Interviewer: What is the target, and where does the binder sit?

Designer: It is a CYTH domain-containing protein. A helical minibinder of 69 residues lies across several of its strands and a neighbouring helix. All structures and binding outcomes here are computational estimates, and none has been measured.

Interviewer: The target sequence is: MSLEIERKFLLPAYPEQLIREGELVVRSEHAIDQTYLALHEDQELRVRRIEDLRTGEIQFTHTFKRGFGLSREEVEVSISEGLYQQIIGIHQAIPLTKRRVTAEWDKRTVEIDVYDQIDFIVLEVEFSSEEEARSFEPPAWFGPDISTNKEYSNKKVWSDLQHSKKET

The starting binder is: SKEKEKKVFSKVAQEVLLSLLDKVLKEYEEADDEELRKKIKENAEDLEEVIRKYKEAYEKLMRELEEQQ

Co-folded model of the target and the binder:
């Protein structure tokens, strides 16, 4: 079990200019399908299919998270493709799908999630302590801090996806 | 209150994961193809390993909290 300390931001636009200029250095890109098996205010269970877009390698994981606020306890276990497919077949939910760009900016690792079903972009930053997280002053290009905004919570996003209707 | 948190955390995860395991085992019982049954059995064993790892991780955390007293 490890502690995850992070802040989330509503990124106004994908930062193509910063990437071209070398200020944001892309390290990896992954296609992620994620399905929540349980999603409560303080606890999550999920599975993921994670494809490294540069190598084509695929991993499957089962994750448990617990906690409120900036820091959450996390346990993540690698699982076989067979177990993943059986879980998905039993649960029969619409997976939330995204492209995750992992990059370095100002000597920090940032993760940028571009969703397939959602028209906003999320930037996440991890920290080594809660004090560092709270004292961090983000640059303007990150957009508003949504770390504790329930309108962008995993629960809200997941519920909306499961009940959404396709438009023509 | 740490003991309450341990029980609540473990209970929620156990209920969801044990319910999932029960469903996997039901599919095992209902499958009539030998190769399919073997794959489902392997998946059940993998899921039991996930459950064991979660229990071990949580117990380690609770022991560390007690040692700080």
């Amino acid at each position: 079990m490890s502690l995850e300390i992070e802040r989330k931001f509503l990124l106004p636009a994908y930062p193509e200019q910063l990437i071209r200029e070398g200020e944001l250095v892309v390290r990896s890109e992954h296609a992620i399908d994620q399905t929540y098996l349980a999603l409560h205010e303080d606890q999550e269970l999920r599975v993921r299919r994670i494809e490294d877009l540069r190598t084509g390698e695929i991993q499957f994981t089962h994750t448990f998270k617990r906690g409120f606020g900036l820091s959450r306890e996390e346990v993540e276990v690698s699982i076989s493709e067979g177990l993943y497919q059986q879980i998905i077949g039993i649960h029969q939910a619409i997976p939330l799908t995204k492209r995750r760009v992992t990059a370095e900016w100002d000597k920090r690792t940032v993760e940028i999630d571009v969703y397939d079903q959602i028209d906003f972009i999320v930037l996440e930053v991890e920290f080594s302590s809660e004090e560092e997280a709270r004292s961090f002053e983000p640059p303007a290009w990150f957009g508003p801090d949504i770390s504790t905004n329930k309108e962008y919570s995993n629960k809200k996003v997941w519920s909306d996806l499961q009940h959404s209707k396709k438009e023509t | 209150s740490k003991e309450k948190e341990k029980k609540v955390f473990s209970k929620v995860a156990q209920e969801v994961l044990l319910s999932l395991l029960d469903k996997v085992l039901k599919e095992y019982e209902e499958a009539d193809d030998e190769e399919l049954r073997k794959k489902i059995k392997e998946n059940a064993e993998d899921l039991e390993e996930v459950i064991r790892k979660y229990k071990e991780a949580y117990e380690k955390l609770m022991r560390e909290l007690e040692e700080q007293q």

The first trial is V50Y. V50, in the binder's third helix, rests against target H62 and V77. How does the substitution affect binding?

Designer: Very unfavourably: predicted binding suffers badly, and no reliable pose emerges. Tyrosine is probably too large for the space against these strands.

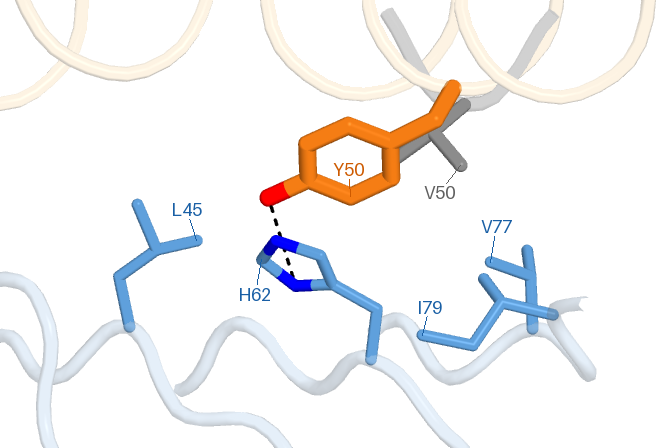
V50Y near target L45, H62, V77 and I79, with the old side chain gray, the new one orange and target residues blue. Each close-up shows one of several predicted models, with close polar atoms joined by dashes; some don't hold up in repeat predictions, and the text doesn't count them.

Interviewer: V24, in the binder's second helix, touches target Q86. Does V24Y compromise recognition?

Designer: Yes, severely, in the prediction. The binder cannot be placed with confidence, perhaps because the ring crowds the target helix.

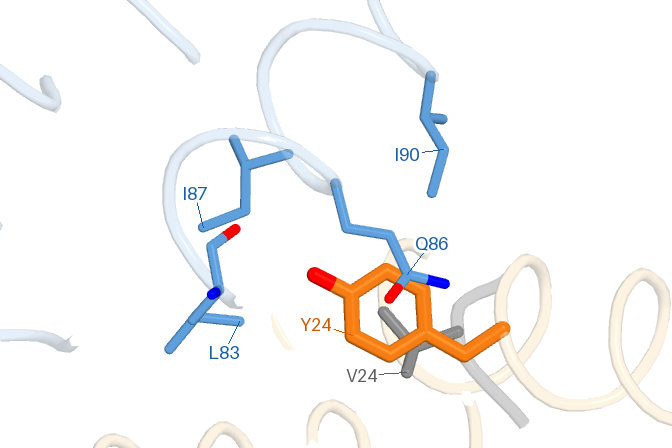
V24Y beside target L83, Q86, I87 and I90.

Interviewer: Binder D46, in the third helix, hydrogen-bonds to target S80. Does D46V make the binder stickier?

Designer: No, it is predicted to be far less sticky, with no dependable pose. Valine's side chain cannot form that hydrogen bond, which may explain the loss.

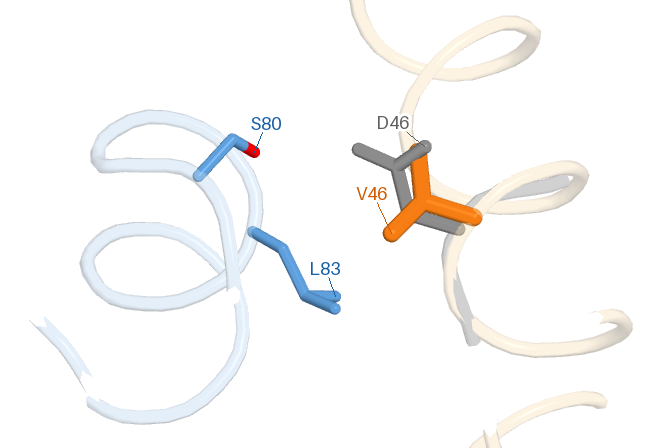
D46V overlaid on the earlier pose, with target S80 and L83.

Interviewer: Back at binder V24, next to target Q86, how do you rate V24H?

Designer: Very harmful, according to the prediction, and again the placement is uncertain. Together with tyrosine, this suggests that rings fit poorly here.

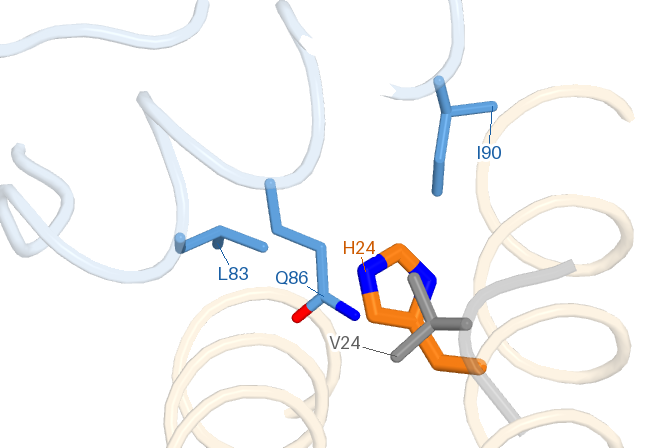
V24H overlaid on the earlier pose, with target L83, Q86 and I90.

Interviewer: L61, late in the binder's third helix, contacts target M1 and E73. What is the effect of L61R?

Designer: Favourable: predicted binding improves greatly, and this becomes the working design. Arginine forms a salt bridge with E73, so a positive charge probably suits that acidic neighbour better than leucine does. Binder D46 also gains contact with target L83, while binder I40 leaves target Q86.

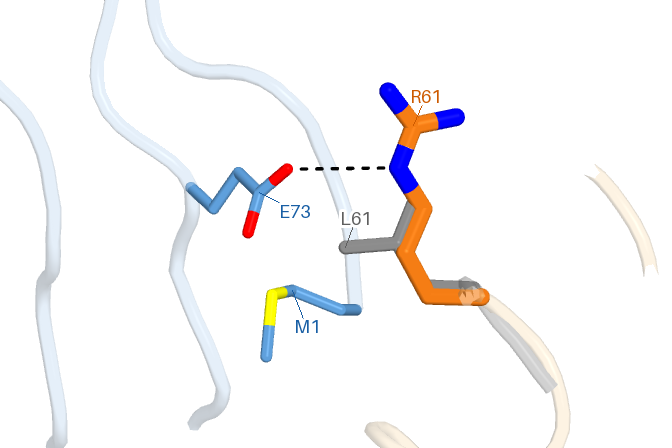
L61R with target M1 and E73.

Interviewer: Binder V12, in the second helix, touches target Q43. Does V12W compromise recognition?

Designer: No, modelled recognition improves, and W12 joins R61 in the working design. Tryptophan spreads over target A38, L39, H40, Q43, E44 and L45, probably burying strand surface that valine cannot reach.

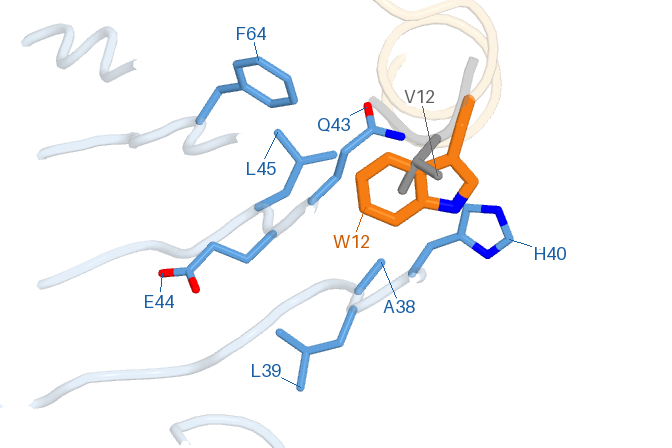
V12W with target A38, L39, H40, Q43, E44, L45 and F64.

Interviewer: Next come N43H, L47I and R61Y together, in the third helix. Binder N43 hydrogen-bonds to target Q86 and the backbone of G82 and L83. Binder L47 touches L83, and R61 now only grazes target M1. Is this variant stickier?

Designer: No, it is computed to be much less sticky, with no trustworthy pose. Disturbing the backbone hydrogen bonds could contribute, but this trial cannot separate the substitutions.

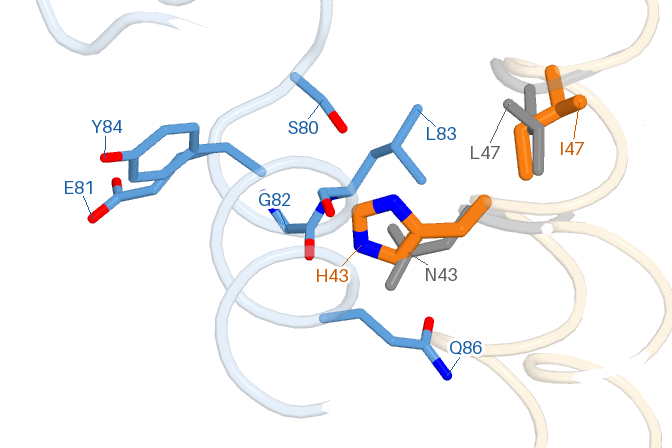
N43H and L47I overlaid on the earlier pose, near target S80, G82, L83 and Q86.

Interviewer: Binder S19, in the second helix, has no lasting target contact. How does S19K rate?

Designer: Predicted neutral, so it is not kept. Lysine finds no steady partner either, which probably explains the indifference.

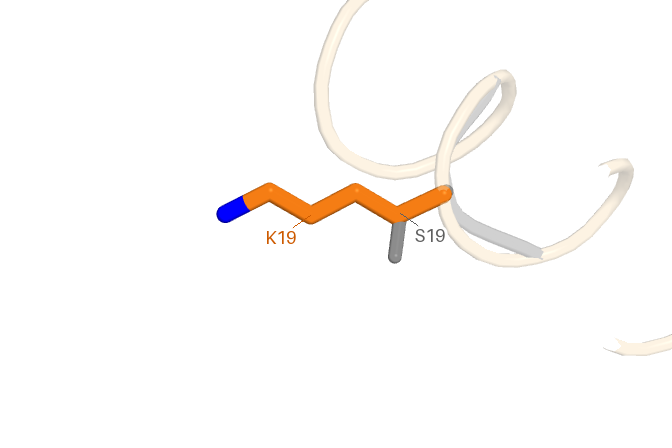
S19K, with no target residue close enough to draw.

Interviewer: What does N43R do, given binder N43's hydrogen bonds to target G82, L83 and Q86?

Designer: Predicted binding suffers greatly. Arginine still touches those residues and bonds to Q86, but the backbone hydrogen bonds vanish. Binder K23, V24 and E27 also lose interactions with the target helix, suggesting that the long side chain disturbs the surrounding fit.

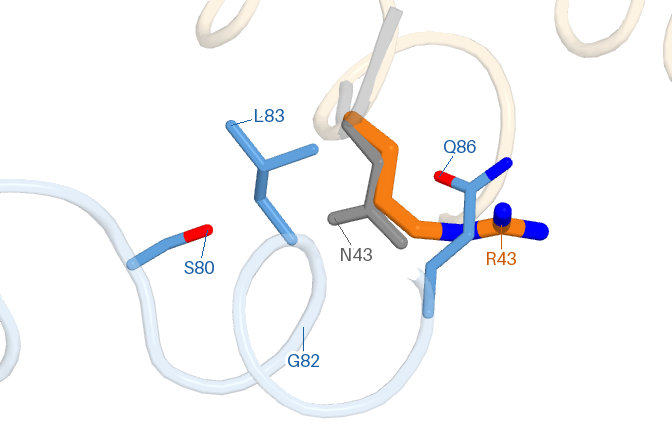
N43R with target S80, G82, L83 and Q86.

Interviewer: Binder W12 covers target A38 to H40 and Q43 to L45. Does W12I compromise recognition?

Designer: Yes, predicted recognition weakens. Isoleucine reaches only H40. Like valine, it is hydrophobic but apparently too small to cover this patch.

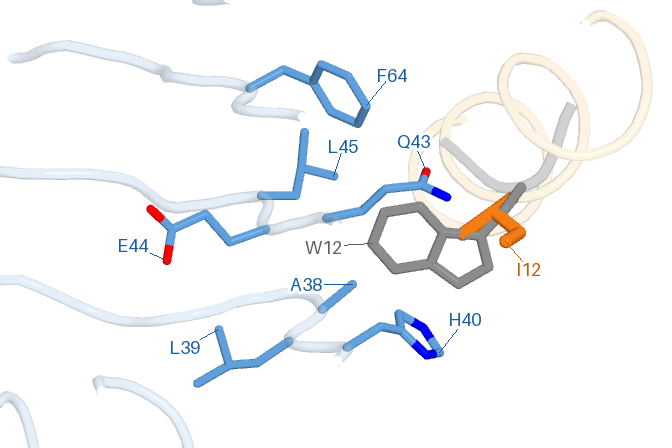
W12I with target A38, L39, H40, Q43, E44, L45 and F64.

Interviewer: Now N43H alone replaces the binder asparagine bonded to the target helix. Is it stickier?

Designer: No, less sticky in the prediction, though the drop is smaller than with L47I and R61Y alongside. Like arginine, histidine keeps the bond to target Q86 but loses those to the G82 and L83 backbone. Asparagine's compact amide seems to suit that geometry.

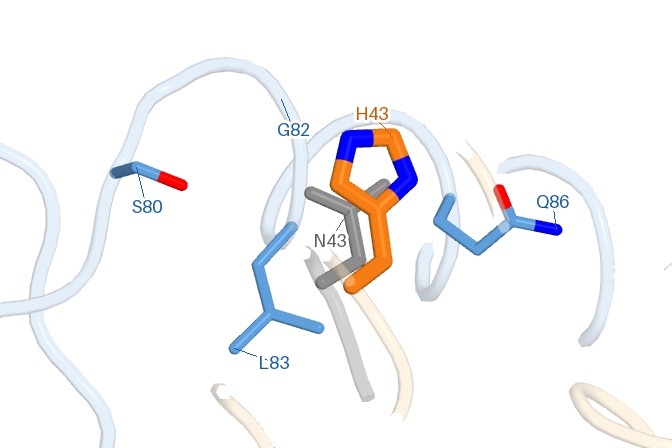
N43H with target S80, G82, L83 and Q86.

Interviewer: Binder L20, in the second helix, lies against target I87 and I90. How would you rate L20R?

Designer: Strongly harmful to predicted binding. Arginine retains only I87, binder K23 and E27 lose I90, and binder N43 loses its bond to target Q86. Placing a charge against this hydrophobic patch is probably costly.

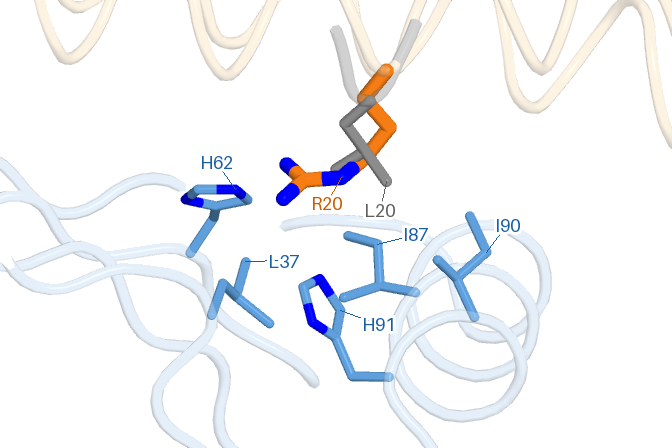
L20R among target L37, H62, I87, I90 and H91.

Interviewer: Binder K53, in the third helix, leans on target V77. Characterise K53S.

Designer: Neutral: computed binding is essentially unaltered, and K53 stays. Serine still touches V77, with some contacts shifting elsewhere, so lysine's length and charge appear dispensable.

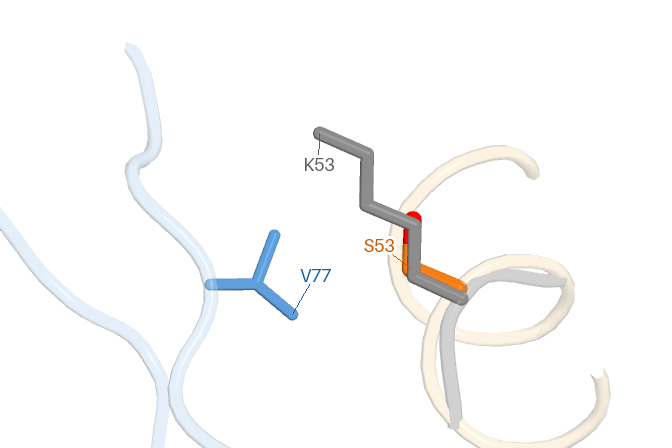
K53S beside target V77.

Interviewer: Does L20F, at the binder leucine touching target I87 and I90, compromise recognition?

Designer: No, predicted recognition is about the same, and L20 remains. Phenylalanine keeps I90 and trades I87 for target L37 and H91. The position seems to accept hydrophobic bulk much more readily than arginine's charge.

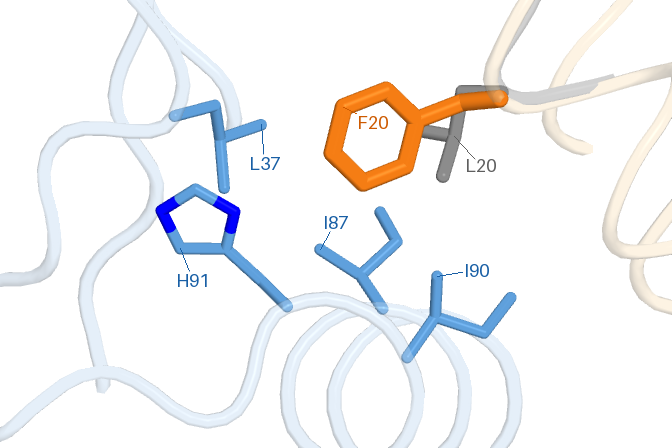
L20F among target L37, I87, I90 and H91.

Interviewer: Binder K41, in the third helix, makes no consistent target contact. Is K41L stickier?

Designer: No, it is expected to be about equally sticky and is not carried forward. Leucine also stays out of the interface, where its hydrophobicity presumably adds nothing.

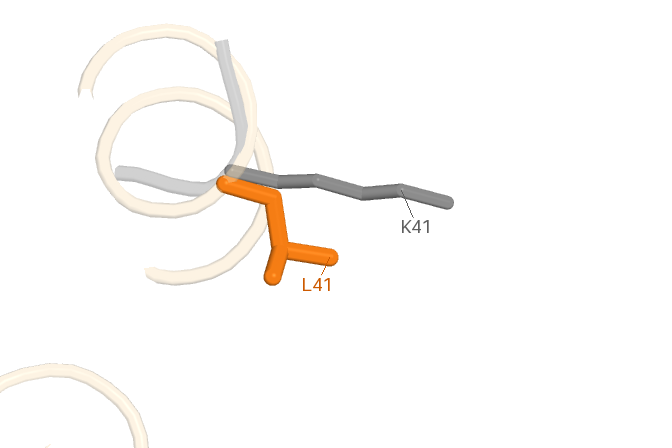
K41L, with no target residue within drawing distance.

Interviewer: Consider W12H, D46L and Y54I together. Binder W12 covers the strand patch, and D46 meets target S80 and L83. Y54, in the binder's third helix, hydrogen-bonds to target H62 and the backbone of H62, T63 and F64, and also touches V75 and V77. Your rating?

Designer: Very harmful, by prediction, with no convincing pose. The changes shrink a ring and remove hydrogen-bonding groups at two other positions, but none can be blamed individually.

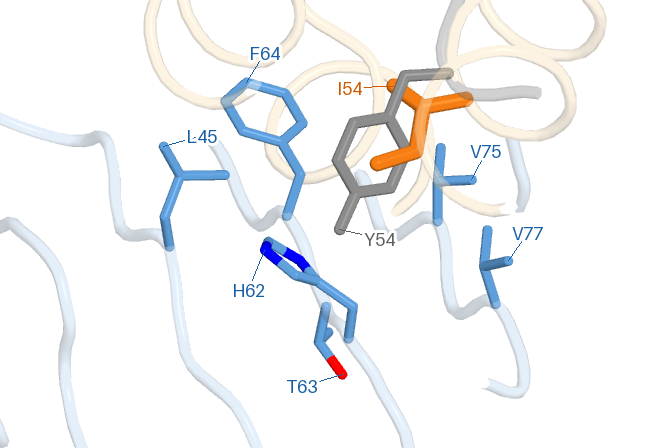
Y54I overlaid on the earlier pose, with target L45, H62, T63, F64, V75 and V77.

Interviewer: Another trial combines W12L, V16W and D46N. Binder W12 and D46 have those same partners, and V16, in the second helix, sits against target A38 and L45. What happens to binding?

Designer: Predicted binding suffers heavily, and the placement is unreliable. Lost coverage at 12, crowding at 16 or the missing charge at 46 could each contribute.

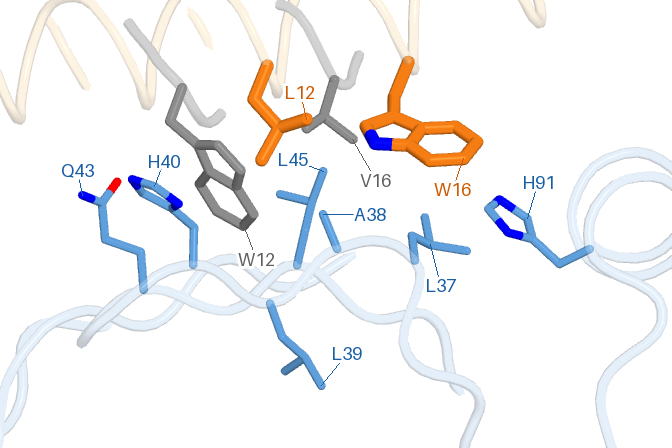
W12L and V16W near target A38, L39, H40, Q43 and L45.

Interviewer: Binder K23, in the second helix, touches target I90. Does K23R compromise recognition?

Designer: No, modelled recognition is essentially unaffected, so K23 stays. Arginine also rests on I90, probably because either side chain offers a suitable hydrocarbon stretch.

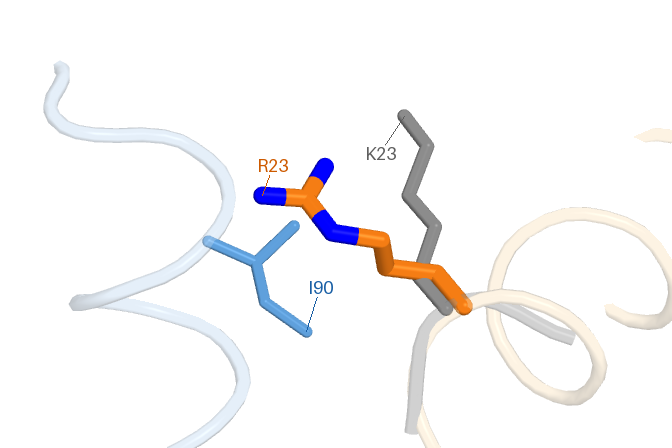
K23R beside target I90.

Interviewer: Take K7F, Q14E and V24I together. Binder K7, in the first helix, and Q14, in the second, lack steady contacts, while V24 touches target Q86. Is the binder stickier?

Designer: Yes, it is predicted to be stickier, and all three enter the working design. F7 reaches target M1, E14 has no regular partner, and I24 keeps Q86. Elsewhere, the backbone of binder V8 bonds to target R66, and binder Y54 and Y58 gain target L45 and F64 respectively, while W12 loses target E44. Added hydrophobic packing may help, but no single substitution can take the credit.

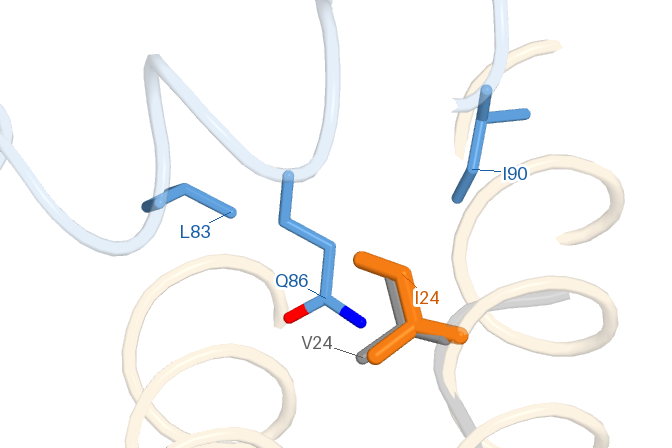
V24I with target L83, Q86 and I90.

Interviewer: Which design is best overall?

Designer: That one, carrying K7F, V12W, Q14E, V24I and L61R. Its predicted binding is far better than the starting binder's, and its interface is modelled with confidence.

Its sequence is: SKEKEKFVFSKWAEEVLLSLLDKILKEYEEADDEELRKKIKENAEDLEEVIRKYKEAYEKRMRELEEQQ

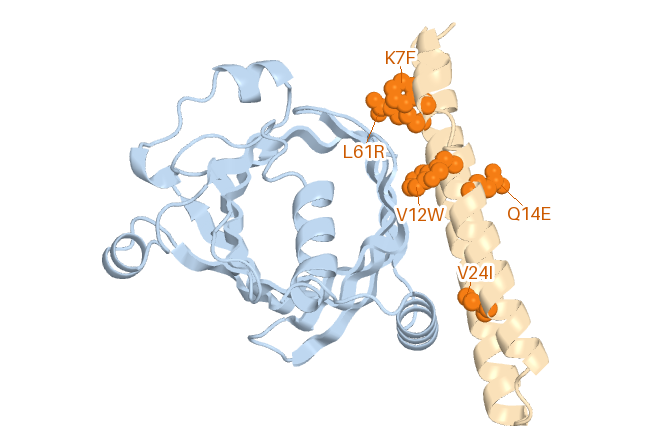
The final complex, with the target pale blue, the binder pale orange and side chains that differ from the start as orange spheres.

Interviewer: What does this target want from a binder?

Designer: Along the target's strands, the predictions favour a broad aromatic at binder position 12, where tryptophan beats valine and isoleucine, and a compact residue such as valine at 50. They prefer arginine to leucine at 61, although its salt bridge does not persist and it finally touches only target M1. Binder Y54 supplies both packing and hydrogen bonds, so it looks central, though it is never changed alone.

Around the target's helix, they favour asparagine at binder position 43 for backbone hydrogen bonds, aspartate at 46 beside target S80, leucine or phenylalanine at 20, and valine or isoleucine at 24. Positions 19, 23, 41 and 53 tolerate the substitutions tried. The predictions argue against rings at 24, tyrosine at 50, arginine at 20, valine at 46, and histidine or arginine at 43.